# Tuning a minibinder against a PTS EIIA type-4 domain-containing protein

The surface this binder covers is mostly a helix at the start of the target chain, rich in hydrophobic side chains and dotted with positive charges, together with nearby loops. The target is a PTS EIIA type-4 domain-containing protein from Thermoanaerobacteraceae, and the binder is a three-helix miniprotein of 66 residues.

Target sequence: MNFLSKVVYKFVWRLSMIRLIVTGHGKFASGLINVVDFIVGKQENLIGIEFNNQDLATYSEQIENIIKDANKNNDSVVILTDLIGGTPFRISSSISAKYNNVYVVTGANIPMLIEALFNRENYDISNFVNYIIKMGKNGIESLDSLLNQKGGTSDGI

Starting binder: RVDFSLYSAEEVRLFRQQEQIGSRVVANEGKEAYAADAREFLRHAEAFHRQYPGNAVIAELMRDLQ

Here is the predicted structure of the unmutated complex.
């Protein structure tokens, strides 16, 4: 990144952030965030919302209050959910239709969340969403598949 | 991070416009549109600074662009 682009990026970062919401059934959100807290420490602008059979209006309000606060600060919001088609996904998707800077990604995992936290300052929002989806998928692998890949590489040692 | 509650509605609107242009500049680095986006960013920053010379955030940006 050249000098001008670094100055511009710093300024843009001061005015807008990507806020992360992790939401899912039961302890999905707290579980993922606890893992991140353990590995890399507490992270700012990362909020967990558990869906624990509270009424849908209460659940929706919890998410929407964070988004309204994000909009006051000109921030984008990326909502990471557990299951495609589940209540967290459906409610988050309904909410995202009301706002310009809200994005929903389902099927979240630890690799996706870690990459999101360390790369949200490096991408515009469209490229960011595509990147974290890729990283989440790349983090899903069988041992046998990994051994086949490393077998070819390890032969060179 | 900028606290928008410290600024007038007009200043917040100008911040949002400046941020939108800046995001295009960063996204288009190495592309044809970069030079035009960079010029637009500088022109908007200069106009914003001229209109609100007491705004510390835009003043800092103008210093950094020197």
């Amino acid at each position: 990144m050249n000098f001008l682009s670094k100055v511009v990026y710093k300024f843009v970062w001061r005015l807008s952030m990507i806020r992360l919401i992790v939401t899912g059934h039961g302890k999905f959100a707290s579980g993922l965030i606890n893992v991140v807290d353990f590995i890399v420490g507490k992270q700012e602008n990362l909020i967990g919302i558990e869906f624990n059979n509270q009424d849908l209006a209460t659940y929706s309000e919890q998410i929407e209050n964070i988004i309204k606060d994000a909009n006051k600060n000109n921030d984008s919001v990326v909502i990471l959910t557990d299951l495609i088609g589940g209540t967290p996904f459906r409610i988050s998707s309904s909410i995202s239709a009301k706002y310009n800077n809200v994005y929903v990604v389902t099927g979240a995992n630890i690799p996706m969340l870690i990459e999101a936290l360390f790369n949200r300052e490096n991408y515009d929002i469209s490229n960011f969403v595509n990147y974290i989806i890729k990283m989440g998928k790349n983090g899903i692998e069988s041992l046998d598949s990994l051994l086949n890949q490393k077998g070819g590489t390890s032969d060179g040692i | 991070r900028v606290d928008f509650s410290l600024y007038s509605a007009e200043e917040v609107r100008l911040f949002r416009q400046q941020e939108q242009i800046g995001s295009r500049v960063v996204a288009n680095e190495g592309k044809e549109a970069y030079a035009a986006d960079a010029r637009e960013f500088l022109r908007h920053a200069e106009a914003f600074h001229r209109q609100y010379p007491g705004n510390a955030v835009i003043a800092e940006l103008m210093r950094d662009l020197q």

Every structure and outcome here is computed, and none has been confirmed by experiment. Each trial makes substitutions in the best binder so far, called the incumbent.

## Trial 1: Q20S/S23N

On the binder's first helix, Q20 has no lasting target contact and S23 grazes target V12. With Q20S/S23N, the binder is predicted to hold the target much as before, so the starting design stays. The new residues leave those contacts unchanged, which probably explains the tie.

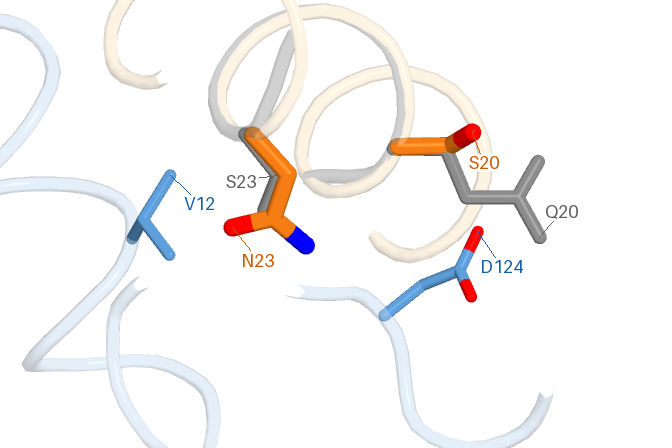
Q20S/S23N near target V12 and D124, with the old binder overlaid on the new pose, old side chains gray, new ones orange and target residues blue. The close-ups each come from a single predicted structure, whose polar contacts are dashed; the text follows the consensus of the predictions, so the two can differ.

## Trial 2: R1D/E19R/V25Y/D64V

Binder R1 and D64 form salt bridges with target D75 and K10, while binder E19 meets target L15 and S16, and binder V25 meets target V8. The variant is modelled as about as good a binder as the incumbent, which remains. The pose shifts: the new arginine pairs with target D75 and the tyrosine hydrogen-bonds to target S5, but the K10 bridge and binder E29's contacts disappear. Gains and losses may cancel.

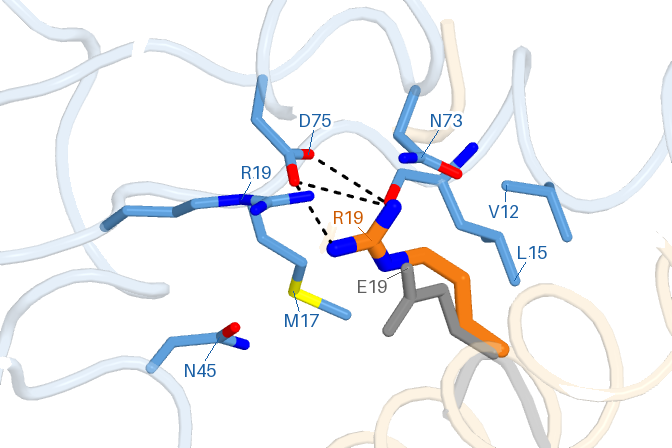
E19R among target V12, L15, M17, R19 and D75, with the old binder overlaid on the new pose.

## Trial 3: Q18L/E19A/Q20S/A47G

Binder Q18 lies against target F11, and binder E19 touches target L15 and hydrogen-bonds to S16. Binder Q20 and A47 have no regular partners. Following these substitutions, the target is expected to be bound better, and the variant becomes the incumbent.

The leucine and alanine keep the F11 and L15 contacts, and binder R16 gains a hydrogen bond to target N73. Nonpolar side chains plausibly suit this patch because burying polar groups costs them their bonds to water, though no substitution is tested alone.

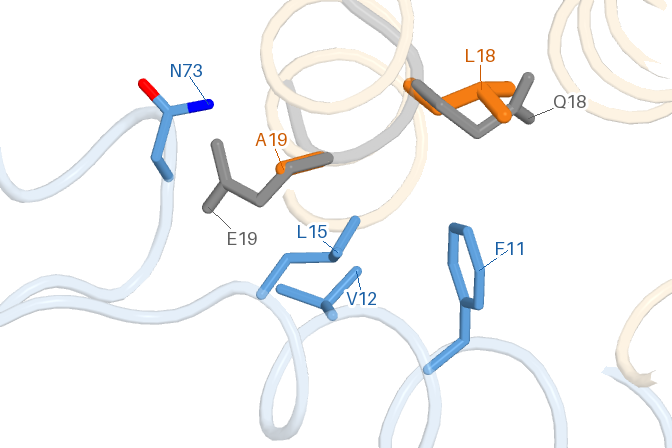
Q18L/E19A beside target F11, V12, L15 and N73, with the old binder overlaid on the new pose.

## Trial 4: F4P/F15L

F4, in the binder's opening loop, rests on target L15 and M17, and first-helix F15 also meets target L15. With F4P/F15L, predicted binding is far stronger, and both are carried forward.

The proline only skims target E121, but the leucine reaches target F11 as well as L15. On the binder's third helix, V57 now meets target F11, and E60 and D64 pair with target K10. Removing bulky rings may let the helices settle more snugly.

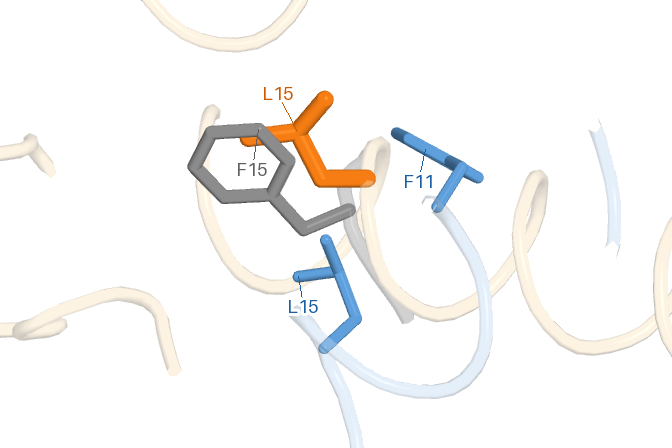
F15L beside target F11 and L15.

## Trial 5: S23Q/A38T/L61F/L65D

Binder S23 and A38 brush the target, while third-helix L61 and L65 cover target F11 and V7. The variant is predicted to be a far worse binder than the incumbent. The glutamine reaches target N74, the threonine L4, and the phenylalanine V7, V8 and F11, but the aspartate hardly meets V7. A charge beside this hydrophobic patch is one plausible cost.

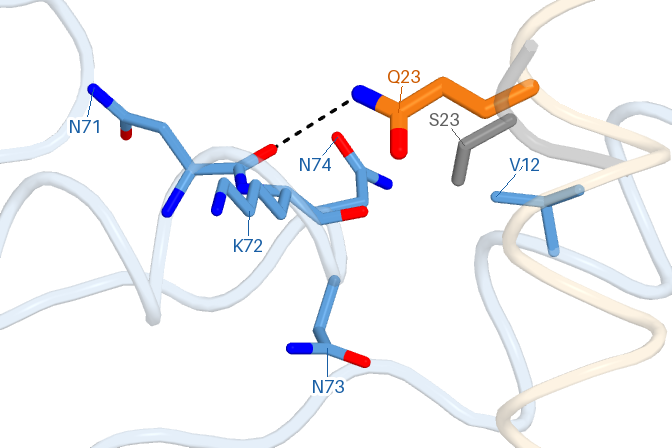
S23Q near target V12 and N71 through N74.

## Trial 6: A38Q/L61K

Second-helix A38 grazes target L4, and binder L61 sits against target F11. Following A38Q/L61K, the target is expected to be bound far less well. No reliable pose emerges, so the reason is uncertain, although burying a charged lysine against an aromatic face could be costly.

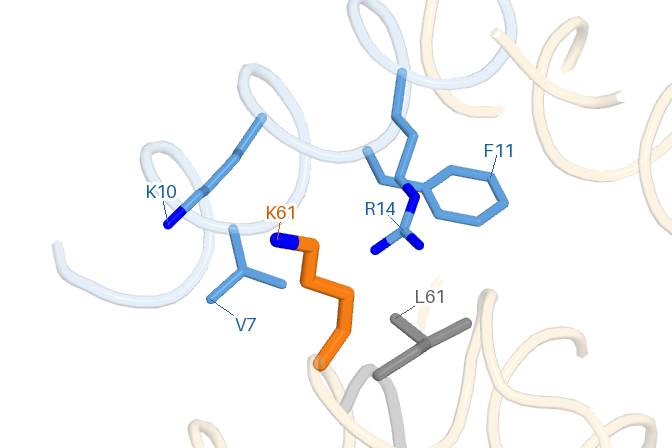
L61K with target V7, K10, F11 and R14.

## Trial 7: R16I/S20Q/V26M/F41Y

Binder R16 pairs with target D75 and hydrogen-bonds to target L15 and N73, while binder S20 bonds to target K72's backbone. Binder V26 and F41 cover target V8, Y9 and F11 between them. With these substitutions, the binder is predicted to grip far more weakly. Its placement is uncertain, and either lost polar links or disturbed packing could be responsible.

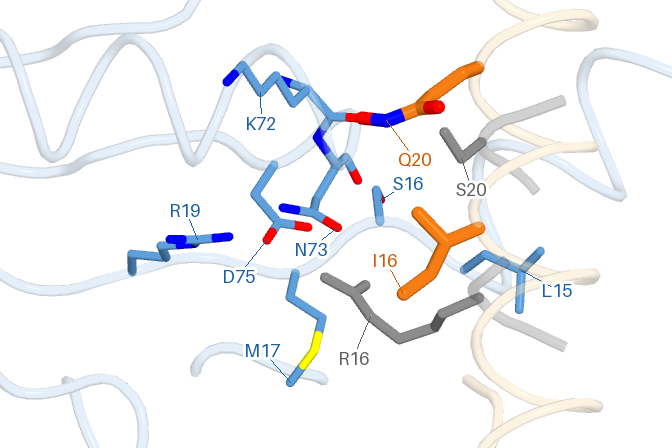
R16I/S20Q near target L15, M17, K72, N73 and D75.

## Trial 8: R1A/L61A

Binder R1 leans on target W13, and binder L61 on target F11. The variant is modelled as a much poorer binder than the incumbent. Binder A1 loses W13, and although binder A61 still meets F11, a methyl group offers less surface than leucine. Either truncation may leave an aromatic ring poorly covered.

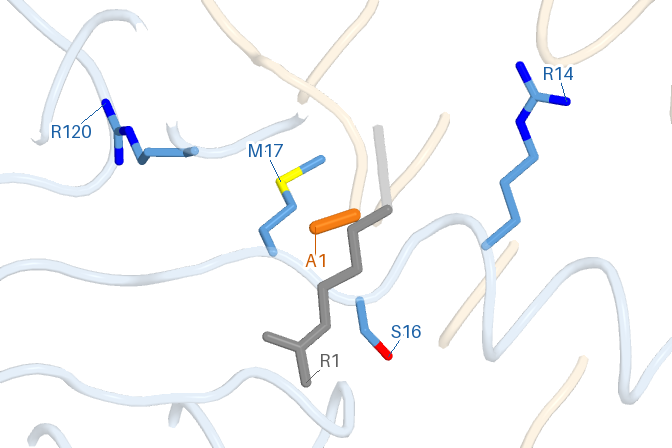
R1A near target R14, S16, M17 and R120, with the old binder overlaid on the new pose.

## Trial 9: A19M/Y34M

Binder A19 nestles against target F11 and L15, and second-helix Y34 hydrogen-bonds to target N2 and S5. Following A19M/Y34M, computed binding is far worse. Binder M34 loses those bonds, while binder M19 touches target V12, L15 and N73, and binder R16 lets go of N73. The missing hydroxyl and the rearranged neighbours could both contribute.

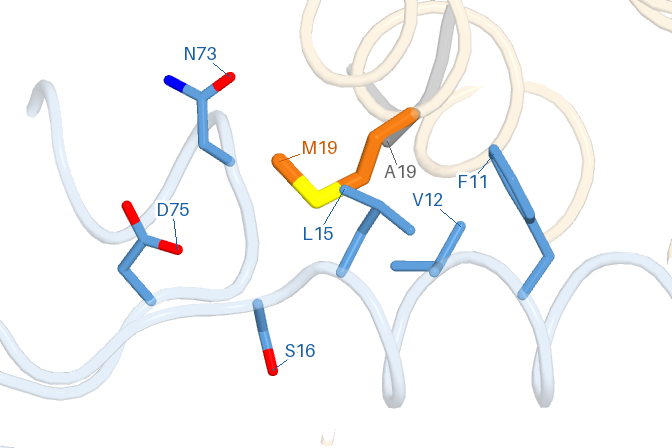
A19M among target F11, V12, L15 and N73.

## Trial 10: S20Q/D64M

Binder S20 bonds to target K72's backbone, and binder D64 touches target V7 and pairs with K10. With S20Q/D64M, the binder is expected to hold on less tightly. The glutamine bonds to target N73 instead and the methionine keeps V7, but K10 loses its salt bridges to binder positions 60 and 64. The unpaired lysine may contribute, though the variant carrying D64V ties in trial 2.

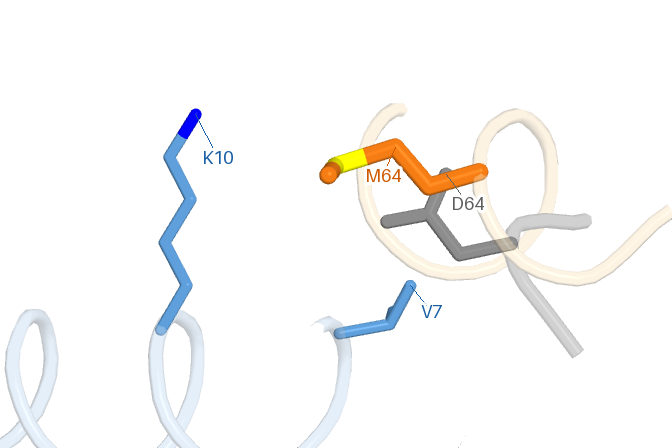
D64M beside target V7 and K10.

## Trial 11: V25I/E60V

Binder V25 only skims target V8, whereas binder E60 forms salt bridges with target K10 and R14. The variant is a worse predicted binder than the incumbent. The isoleucine settles against V8 as binder V26 leaves it, and the bridges from binder positions 60 and 64 vanish. Lost charge pairing seems the likelier cost.

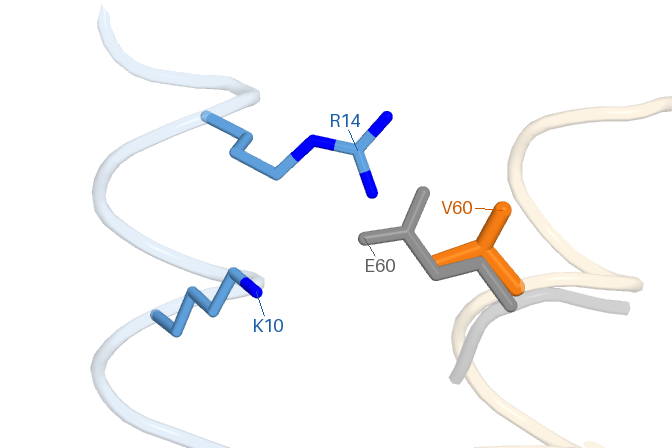
E60V beside target K10 and R14.

## Trial 12: L15F/L61V

Binder L15 and L61 both contact target F11, and the former also meets target L15. Following L15F/L61V, the target is predicted to be bound far more weakly. Both replacements keep those partners, although binder R16 loses its hydrogen bond to target N73. The contacts explain little of so large a drop.

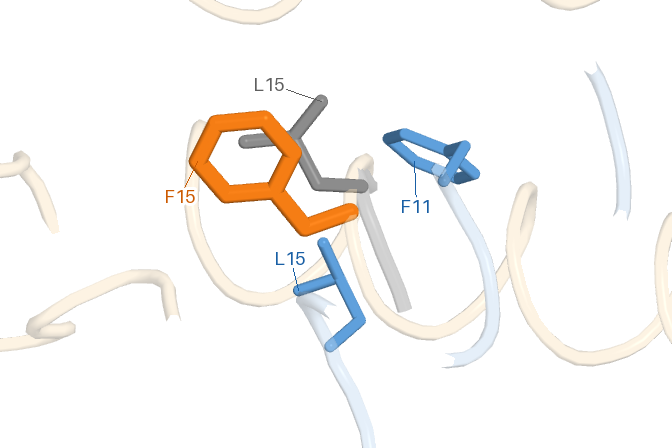
L15F against target F11 and L15.

## Trial 13: R16F/L18Y

Binder R16 links target L15, M17, N73 and D75, while binder L18 rests on target F11. With R16F/L18Y, modelled affinity falls sharply. The binder cannot be placed with confidence, but phenylalanine cannot supply arginine's salt bridge, and tyrosine may crowd F11.

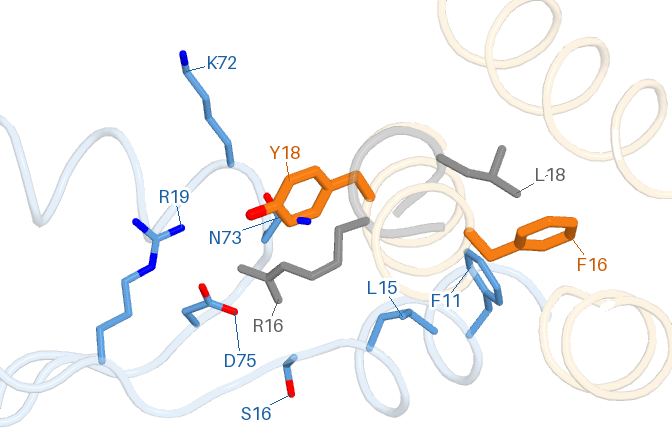
R16F/L18Y near target F11, L15, N73 and D75, with the variant overlaid on the earlier design's pose.

## Trial 14: R16K/L18F/S20D/S23N

Along the binder's first helix, R16 pairs with target D75, L18 meets target F11, S20 bonds to target K72, and S23 makes glancing contacts. The variant is computed to be a far worse binder than the incumbent.

The phenylalanine keeps F11 and the asparagine stays peripheral, but the lysine misses D75 and the aspartate loses the K72 bond. Positive charge alone may be insufficient at position 16, where arginine's broad tip offers more ways to hydrogen-bond.

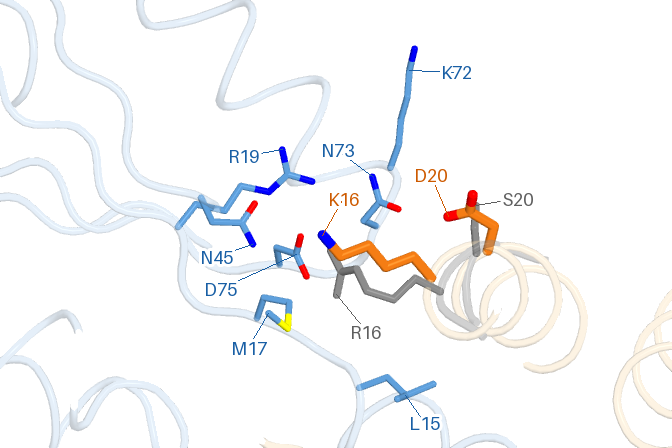
R16K/S20D near target N45, K72, N73 and D75.

## Trial 15: R1M/R16A/E29V/D64E

Binder R1 touches target W13, binder R16 and D64 pair with target D75 and K10, and binder loop residue E29 holds target M1 and N2. Following these substitutions, far weaker binding is expected. There is no dependable pose to inspect, though removing several polar anchors together is a plausible cause.

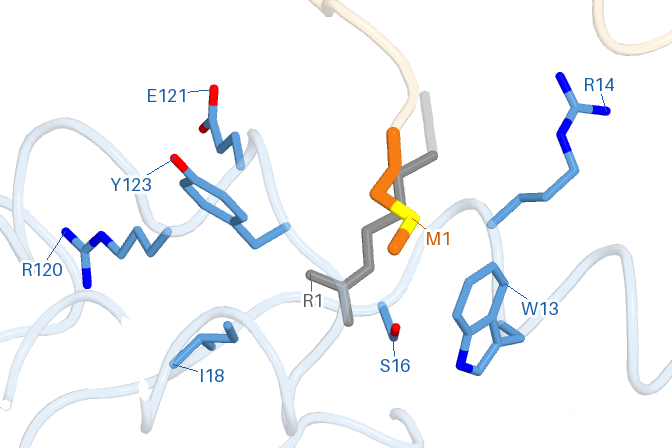
R1M near target W13, R14, S16 and E121.

## Trial 16: R1H/S23N

Binder R1 lies against target W13, while binder S23 brushes target V12 and K72 through N74. With R1H/S23N, the binder is predicted to bind more tightly and becomes the incumbent.

The histidine contacts target W13 and R14 and hydrogen-bonds to S16 and the W13 backbone. The asparagine meets target V12 and bonds to the N71 backbone. These added bonds may secure the interface's edges, but since S23N brings no gain alongside Q20S in trial 1, any benefit from it probably depends on context.

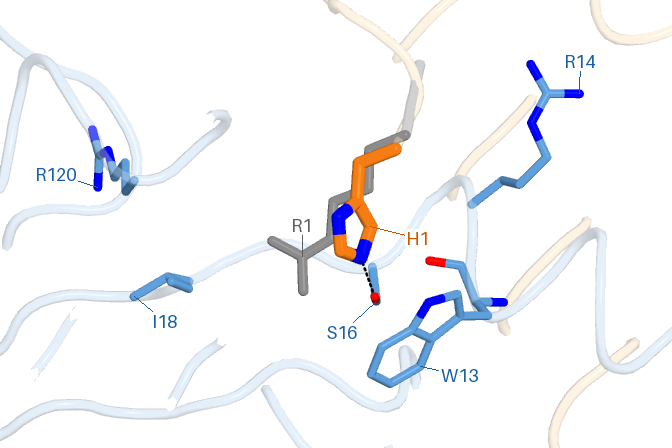
R1H beside target W13, R14 and S16.

## Trial 17: V26K/L65H

Binder V26 covers target V8 and Y9, and binder L65 covers target V7. The variant is modelled as a far weaker binder than the incumbent. The lysine touches target Y9 and V12 but leaves V8, while the histidine scarcely reaches V7. Polar side chains probably make poor partners for these valines.

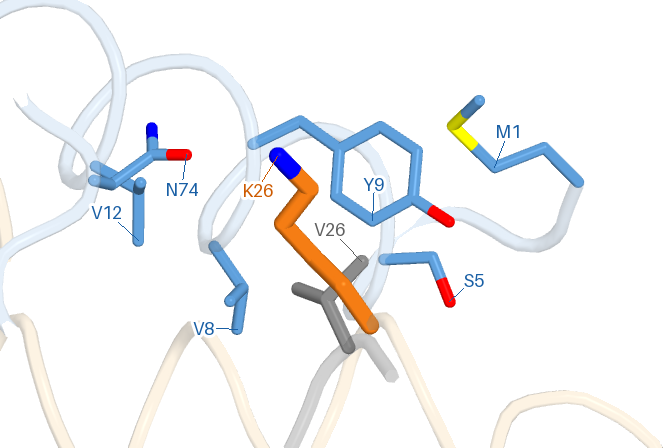
V26K near target V8, Y9 and V12.

## Trial 18: G22V/N23H

First-helix G22 grazes target V8 and V12, and binder N23 meets target V12 and N71. Following G22V/N23H, the target is expected to be bound far less well. The pose is too uncertain to interpret, but valine may need room that glycine does not, and histidine may not reproduce asparagine's hydrogen bond.

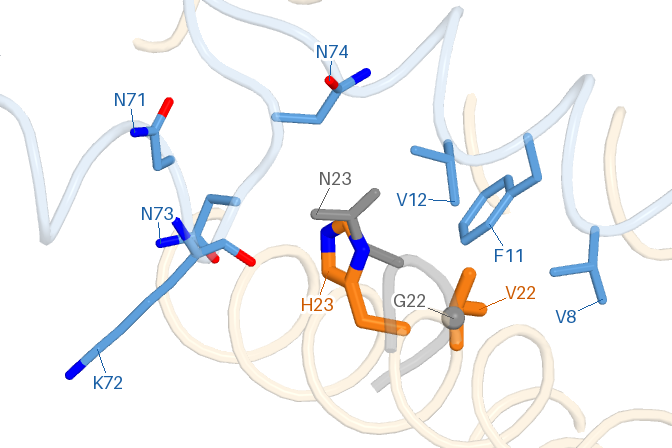
G22V/N23H near target V8, V12 and N71.

## Trial 19: L15F/K31E

Binder L15 touches target F11 and L15, while K31, in a binder loop, has no consistent partner. With L15F/K31E, predicted binding is much weaker. The phenylalanine and binder A19 both lose target F11, and binder R16 loses hydrogen bonds to target L15 and N73. Together with trial 12, this suggests that a ring here unsettles its neighbours, though neither trial isolates L15F.

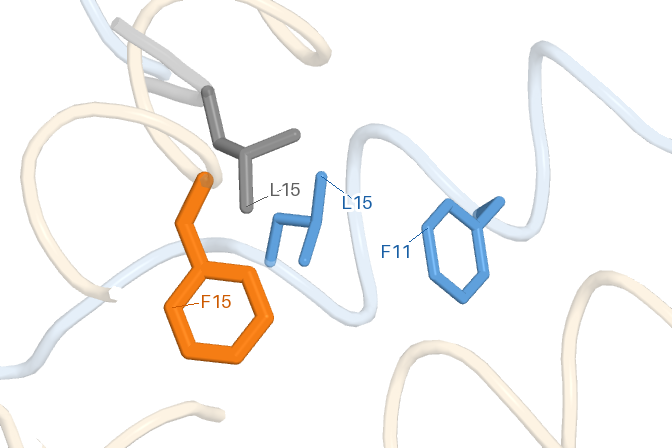
L15F next to target F11 and L15.

## The final design

The best design comes from trial 16 and carries R1H/F4P/F15L/Q18L/E19A/Q20S/S23N/A47G. It is predicted to bind far better than the starting design, with a confidently modelled interface.

Final binder: HVDPSLYSAEEVRLLRQLASIGNRVVANEGKEAYAADAREFLRHAEGFHRQYPGNAVIAELMRDLQ

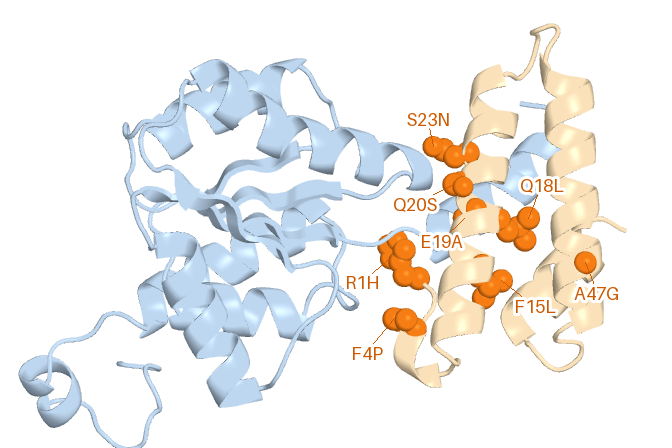
The final complex, with the target pale blue, the binder pale orange and side chains that differ from the start as orange spheres.

## What this target wants

The predictions favor a closely fitted hydrophobic centre. Binder L15, L18, A19, F41, V57 and L61 surround target F11, while binder V26 and L65 cover target V8 and V7. Leucine appears to suit binder positions 15, 18 and 61, with a small side chain at 19.

Around that centre, they favor specific polar partners: binder R16 for target D75, binder E60 for target K10 and R14, binder D64 for target K10, and binder E29 and Y34 for target N2. Binder H1 and N23 add hydrogen bonds to the target backbone.

The predictions argue against replacing binder R16, placing aromatic rings at 15 or 18, resizing 61, or putting polar or charged side chains at 26, 61 or 65. Because every trial combines substitutions, these preferences are inferred from patterns across variants.